# Reshaping a minibinder against a DUF309 protein

Target, a DUF309 domain-containing protein from Ignavibacteria (possibly a single domain): MNFQDELLKGVALFNDHEFFQAHDVFEDIWMECKNEEKLFFQGMVQISVGCFHAISGNMRGANSQLEKGIEKLKKFSPLHRKIDLKSLIIDINVLSLEVKKQINDKVGIGYESFPKIKLNLS

Starting minibinder, 66 residues: SRRARRDFFLDLIGVDPDEARAQARPIRNFLRLFAAARTPRQQRAVYRPFFRFFERFRARRRRRRR

Backbone model:
């Protein structure tokens, strides 16, 4: 019901670059949660799929999902469920610029260019 | 809604126009199976293999170009 444990599993997977598995976890939560939380978890699904596309070389899919995910997550910025969304949105925007550069000339995106989801434990 | 979930799942996969033309039958099969699924969990069970189908298709295309 509160989904915080499941969220943290998704965060751990995302931070380990297991983006498809992370989207699966966030999507499970999305199917069960209600009200505005549905929009938040849709955004988390979309950034996970966007990162998955970027690491897989589908730069158009990556660009599309990252933009849509940011738009949803902005509504919960700067902090939601202990997640530092301000920092996450900044890092996704940086990744999105690299993705756009590579739509026509794919050279790959190194793991160091992918965002980490940070928890604000205060 | 069921229609909103279908559209969201299709958008996540990100099928481009060339893929839509080349893979028209798999897309029709997905739409049929999705419409027949009665619960959100069954709809997701249709979506996941379809997503992986496109990932395998894209991976095979990348290997052939090398």
């Amino acid at each position: 019901m509160n989904f915080q444990d499941e969220l943290l599993k998704g965060v751990a997977l995302f931070n380990d670059h297991e983006f498809f598995q992370a989207h699966d976890v966030f999507e499970d939560i999305w199917m069960e949660c209600k009200n505005e939380e549905k929009l938040f978890f849709q955004g988390m699904v979309q950034i996970s799929v966007g990162c998955f596309h970027a690491i897989s070389g589908n730069m158009r899919g990556a660009n599309s999902q990252l933009e849509k995910g940011i738009e949803k997550l902005k509504k919960f910025s700067p902090l939601h469920r202990k997640i530092d969304l301000k920092s996450l949105i900044i890092d996704i925007n940086v990744l999105s610029l690299e993705v756009k550069k590579q739509i026509n000339d794919k050279v790959g995106i190194g793991y160091e260019s992918f965002p980490k989801i940070k928890l604000n434990l205060s | 809604s069921r229609r909103a979930r279908r559209d969201f799942f299709l958008d996540l996969i990100g099928v481009d126009p060339d893929e839509a033309r080349a893979q028209a039958r798999p897309i029709r099969n997905f739409l049929r199976l999705f419409a027949a699924a009665r619960t959100p969990r069954q709809q997701r069970a249709v979506y996941r293999p379809f997503f992986r189908f496109f990932e395998r298709f894209r991976a095979r295309r990348r290997r052939r170009r090398r």

The site was mostly helical. Binder helix 1 laid Phe8 and Leu12 against a target patch including Trp30, Val45 and Val49. Helix 4 brought Phe51 to target Phe20, Val49, Phe52 and His53, and Arg44 to the acidic target residues Asp24, Glu27 and Asp28.

All structures and binding effects here were computed, not measured, and may be mistaken. Edited residues always belong to the binder, and each mutant was compared with the working design, the best so far.

## Mutant 1

Arg5 to His, Arg48 to Gln and Phe51 to Trp were predicted to be strongly deleterious. No reliable pose emerged. Gln could not replace Arg48's salt bridge to target Asp24, and Trp may have been too bulky for Phe51's niche.

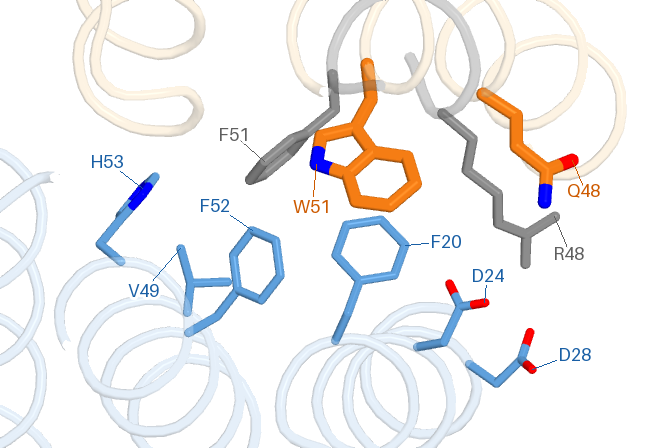
Phe51 to Trp and Arg48 to Gln, overlaid on the earlier pose near target Phe20, Asp24 and Phe52 (old side chains gray, new orange, target blue). Only one of the repeated predictions is pictured each time, with dashes for its possible hydrogen bonds; a bond that most other predictions lack is treated as absent in the text.

## Mutant 2

Ile13 to Gln, Arg41 to Asn and Glu55 to Ser were computed to be highly unfavorable, leaving the placement uncertain. Glu55 had rested on target Phe52, perhaps beyond serine's reach, but these modest contacts hardly explained so large a loss.

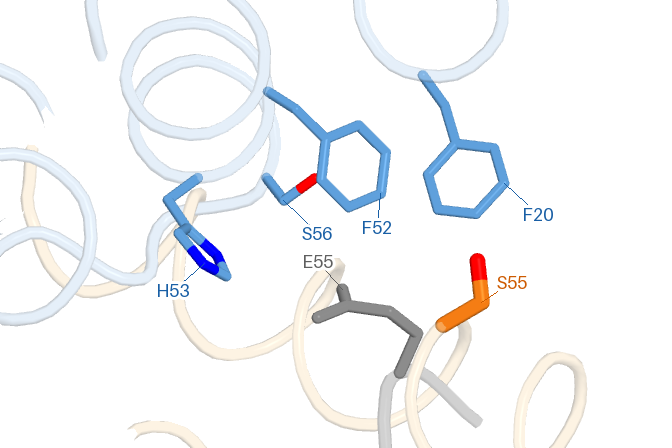
Glu55 to Ser, overlaid on the earlier pose near target Phe52 and His53.

## Mutant 3

With Phe8 to Met, Arg44 to Trp and Arg48 to Lys, the modelled interface deteriorated sharply and no convincing pose remained. Likely costs were Phe8's ring, nestled against target Trp30 and Val45, and Arg44's charge beside the target's acids.

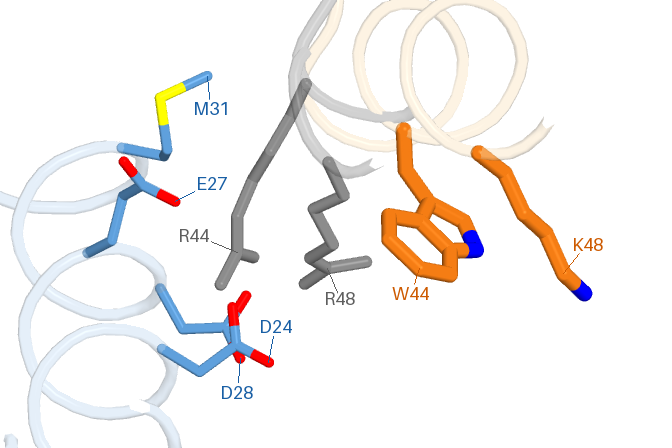
Arg44 to Trp and Arg48 to Lys, overlaid on the earlier pose near target Asp24, Glu27 and Asp28.

## Mutant 4

Phe9 to Asn, Pro40 to Ser and Arg44 to Asn were predicted to impair binding severely. The binder found no dependable position. Short, neutral Asn seemed ill suited to replace either Phe9's packing on target Trp30 or Arg44's salt bridges.

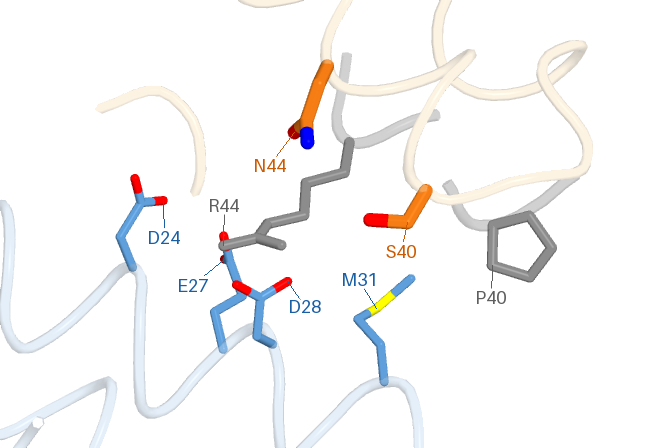
Arg44 to Asn and Pro40 to Ser, overlaid on the earlier pose near target Asp28 and Met31.

## Mutant 5

The mutant with Asp11 to Leu, Leu12 to Val and Arg58 to His was expected to be a much weaker binder, and its pose was doubtful. Leu lacked the carboxylate that had engaged target Gln65 and Lys68, while Val probably reached less far toward target Val45.

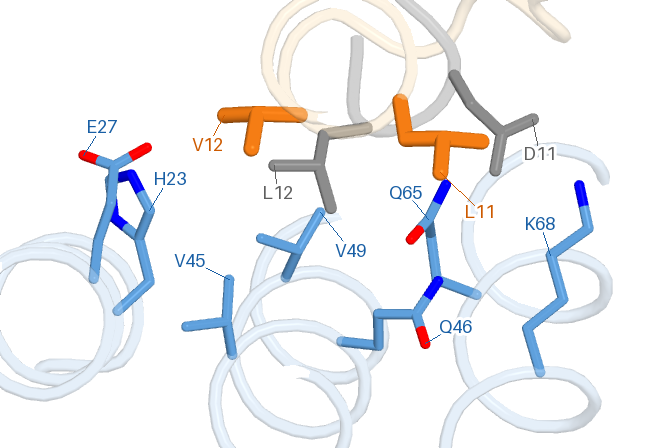
Leu12 to Val and Asp11 to Leu, with target Val45, Val49, Gln65 and Lys68.

## Mutant 6

Arg48 to Lys, Phe51 to Leu and Arg62 to Ile were computed to be very unfavorable. Lys48 kept the salt bridge to target Asp24 and added Glu27. However, Leu51 lost target Val49 and His53, and Ile62 could not hydrogen-bond to target Ser56. The new polar contacts apparently did not compensate.

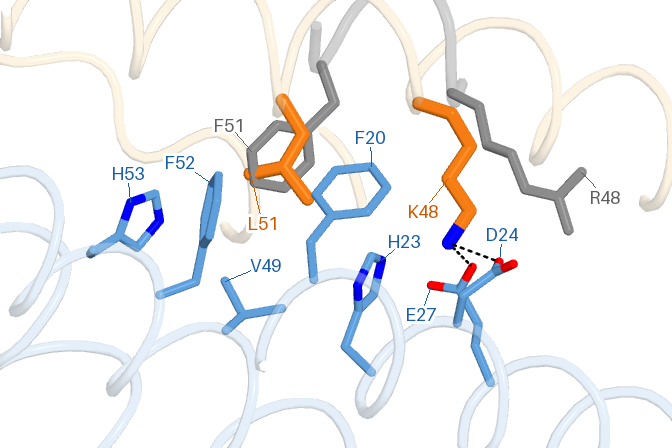
Phe51 to Leu and Arg48 to Lys, with target Phe20, Asp24, Val49 and His53.

## Mutant 7

Phe9 to Tyr, Pro40 to Gln and Arg52 to Leu were predicted to be beneficial. Tyr9 gave up packing on target Trp30 but hydrogen-bonded to target Glu27, a plausible gain from putting a hydroxyl beside a carboxylate. Leu52 still lay against target Phe20, and Gln40 only grazed target Met31. No edit was isolated, and all three entered the working design.

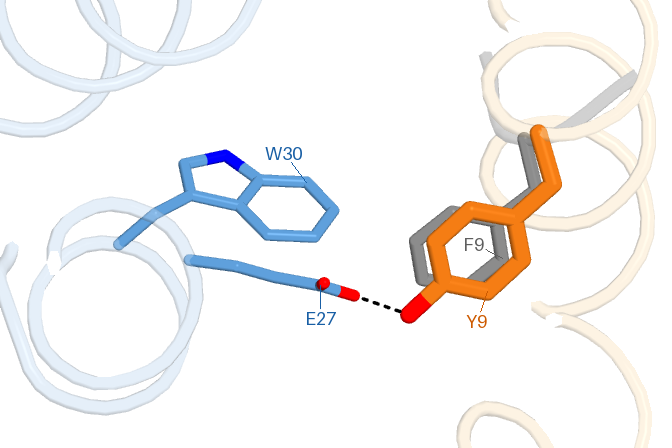
Phe9 to Tyr, with target Glu27 and Trp30.

## Mutant 8

After Arg5 to Tyr, Phe8 to Gln and Arg48 to Lys, the modelled interface deteriorated badly, with no trustworthy pose. Arg5 and Phe8 had both leaned on target Trp30, and polar Gln was probably a poor match for that largely hydrophobic patch.

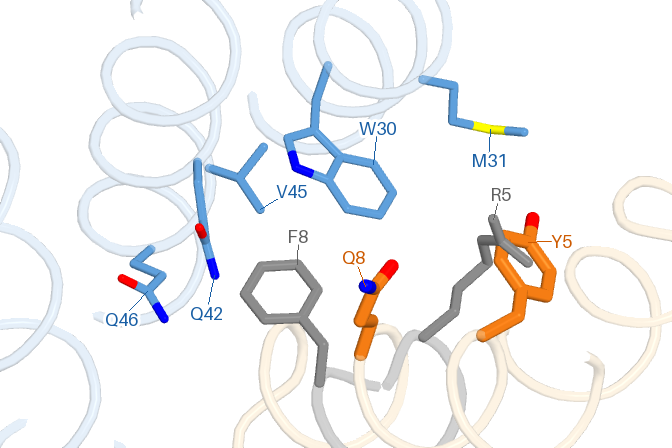
Phe8 to Gln and Arg5 to Tyr, with target Trp30, Gln42 and Val45.

## Mutant 9

Arg41 to Gln, Phe51 to Val and Arg62 to Tyr were predicted to impair binding greatly. Val51 retained only target Phe20, suggesting an underfilled niche. Also gone were Arg41's salt bridges to target Asp28 and Glu32 and Arg62's hydrogen bond to target Ser56.

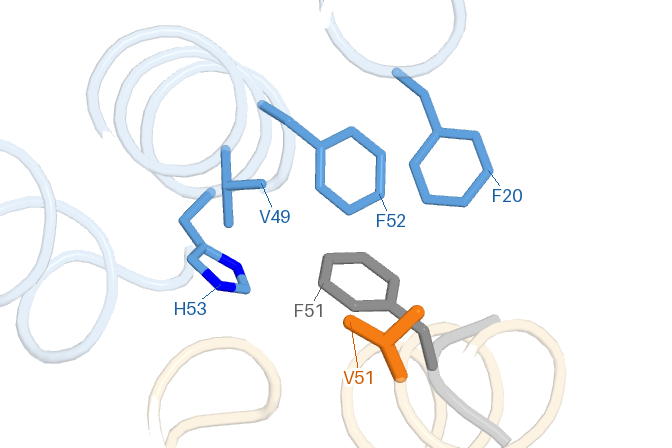
Phe51 to Val, with target Phe20, Val49, Phe52 and His53.

## Mutant 10

Leu31 to Lys, Arg44 to Lys and Arg65 to Gln gave what was expected to be a stronger binder. Lys44 stayed paired with target Asp24 and Asp28, though not Glu27, and binder Tyr9 regained target Trp30. Positions 31 and 65 made no lasting contact, so the source of the gain was unclear. This became the working design.

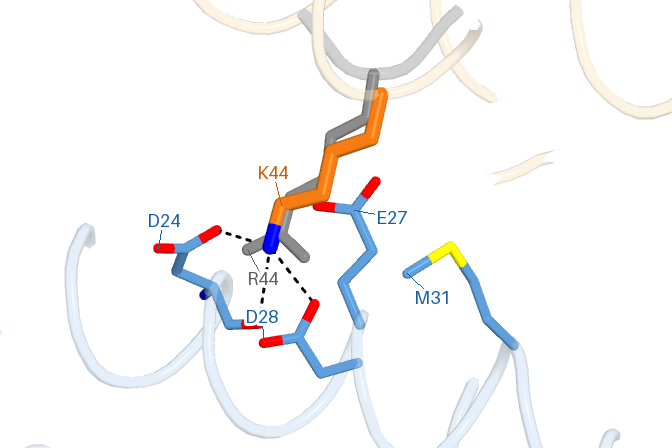
Arg44 to Lys, with target Asp24, Glu27 and Asp28.

## Mutant 11

Arg3 to Glu, Ile13 to Val and Arg62 to Ala were predicted to be neutral and were not kept. Val13, like Ile, merely brushed target His53 and Asn58. Arg62's hydrogen bond to the target Ser56 backbone vanished, suggesting it was dispensable.

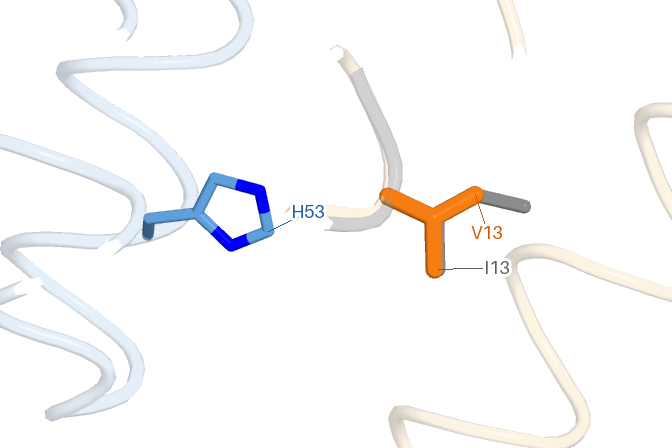
Ile13 to Val, beside target His53.

## Mutant 12

Ile13 to Val, Lys31 to Val and Gln43 to Glu left the modelled interface about as good as before. Position 13 remained peripheral, and the others had no steady target partner. The working design stood.

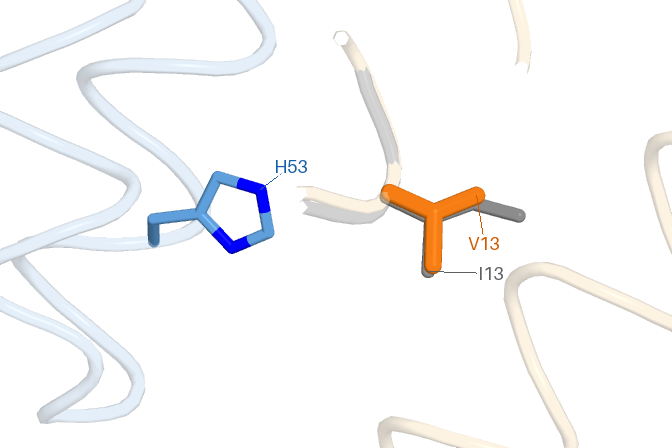
Ile13 to Val, near target His53.

## Mutant 13

Lys44 to Arg, Phe51 to His and Leu52 to Val were computed to be strongly unfavorable. Arg44 restored the salt bridge to target Glu27, and Val52 still met target Phe20. But smaller, more polar His51 kept only Phe20, and binder Phe8 slipped off target Gln42 and Val45. Since earlier working designs had carried Arg44, His51 was the likelier cause.

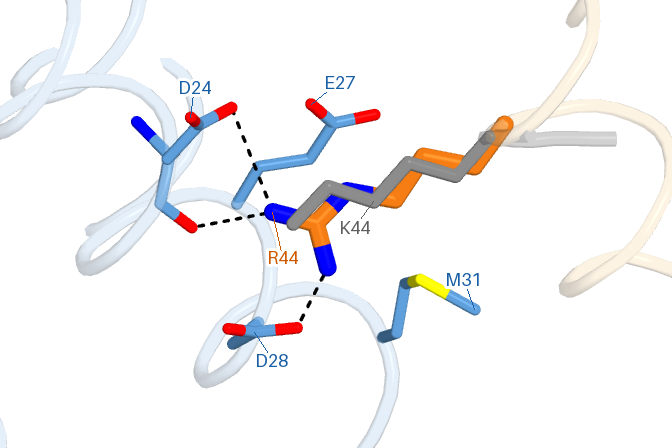
Lys44 to Arg, with target Asp24, Glu27 and Asp28.

## Mutant 14

Phe8 to Ser, Arg41 to Tyr and Lys44 to His were predicted to be severely deleterious, yielding no credible pose. Ser presumably left Phe8's space empty, while neither Tyr nor mostly uncharged His could be expected to sustain salt bridges to the target's acids.

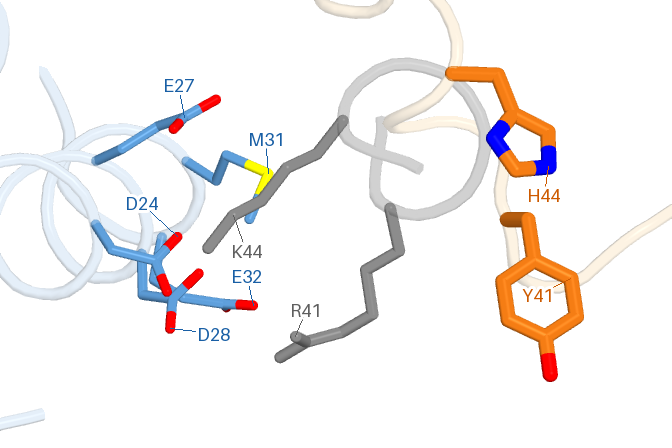
Arg41 to Tyr and Lys44 to His, overlaid on the earlier pose near target Asp24, Asp28 and Glu32.

## Mutant 15

With Tyr9 to Lys, Leu12 to Val and Gln40 to Met, a far weaker binder was expected. Lys9 formed a salt bridge with target Glu27 but lost Trp30. Val12 kept target Val49 but lost Val45 and Gln46. Met40's new packing on target Met31 seemingly could not offset these losses.

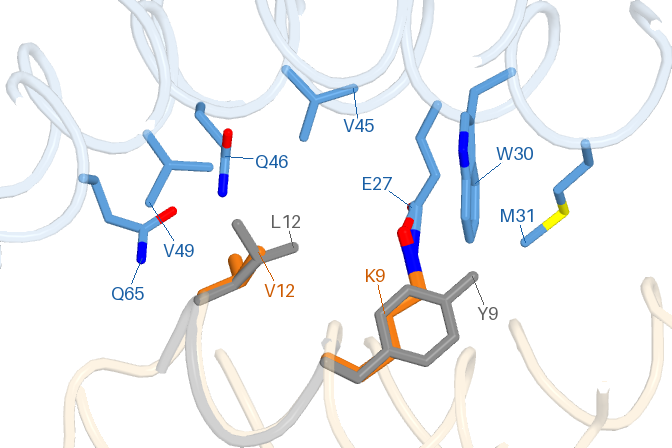
Leu12 to Val and Tyr9 to Lys, with target Glu27, Trp30, Val45 and Val49.

## Mutant 16

Tyr9 to Val, Asp11 to Tyr and Lys44 to Ala were predicted to impair binding drastically, and the pose was unresolved. They removed the side chains that had bonded to target Glu27, Lys68 and Asp28, respectively, and any of these losses might have mattered.

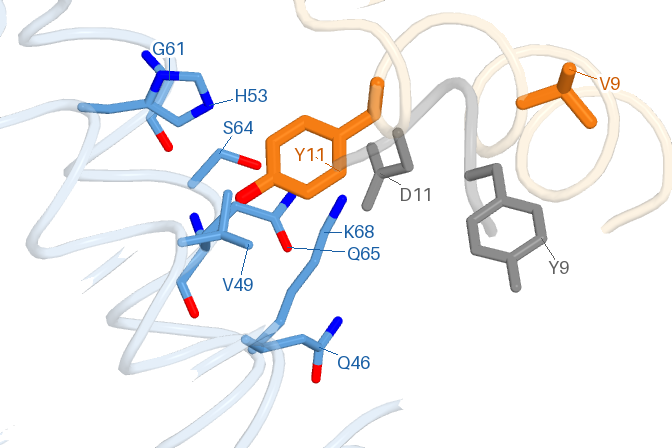
Asp11 to Tyr and Tyr9 to Val, overlaid on the earlier pose, with target Gln65 and Lys68.

## Mutant 17

Gln40 to Glu, Phe54 to Met and Arg62 to Ala were computed to make little difference and were not adopted. Position 40 still only skimmed target Met31, position 54 had no stable partner, and losing the bond to target Ser56 was again tolerated.

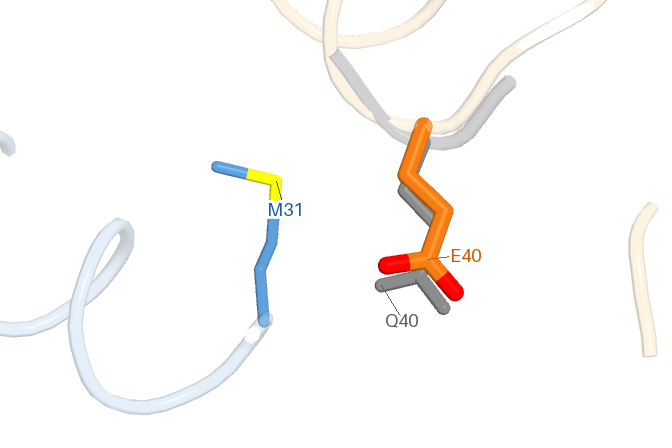
Gln40 to Glu, beside target Met31.

## Mutant 18

Ala4 to Asp, Leu10 to Tyr and Ile13 to Val were predicted to improve binding and were kept. Asp4 and Tyr10 made no persistent target contact, and Val13, already present in two neutral mutants, stayed marginal. Their contacts did not explain the gain.

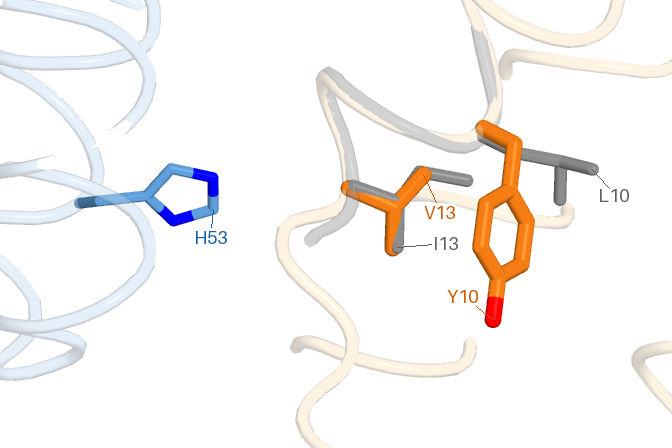
Ile13 to Val and Leu10 to Tyr, with target His53.

## What the predictions favor

Mutant 18, which also carried the edits of mutants 7 and 10, was the best overall. It had a confidently modelled interface and was predicted to be a much stronger binder than the start.

Final design: SRRDRRDFYYDLVGVDPDEARAQARPIRNFKRLFAAARTQRQQKAVYRPFFLFFERFRARRRRRQR

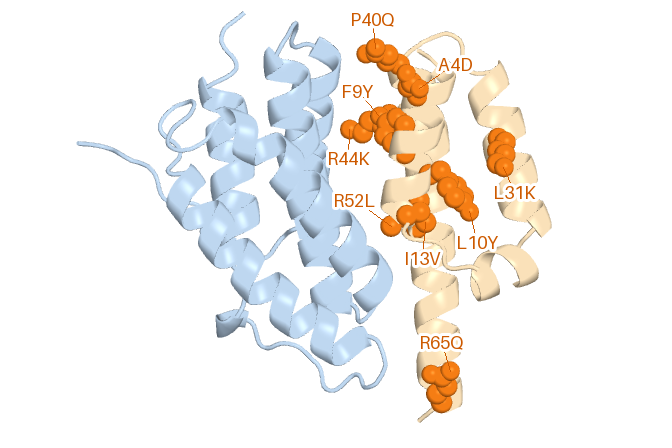
The final complex, with the target pale blue, the binder pale orange and side chains differing from the start as orange spheres.

Because edits came in threes, preferences at single positions remain inferences. The predictions favored large hydrophobic anchors: binder Phe8 against target Trp30 and Val45, Leu12 against target Val45 and Val49, and Phe51 among target Phe20, Val49, Phe52 and His53.

Around these, they favored matched polar groups: Lys or Arg at binder position 44 facing target Asp24 and Asp28, Tyr9 spanning target Glu27 and Trp30, and Asp11 beside target Gln65 and Lys68. Binder positions 13, 40 and 62 accepted some substitutions. The changes to avoid were shrinking the anchors or making them polar, replacing Phe51 even with another ring, and removing the charge at position 11 or 44.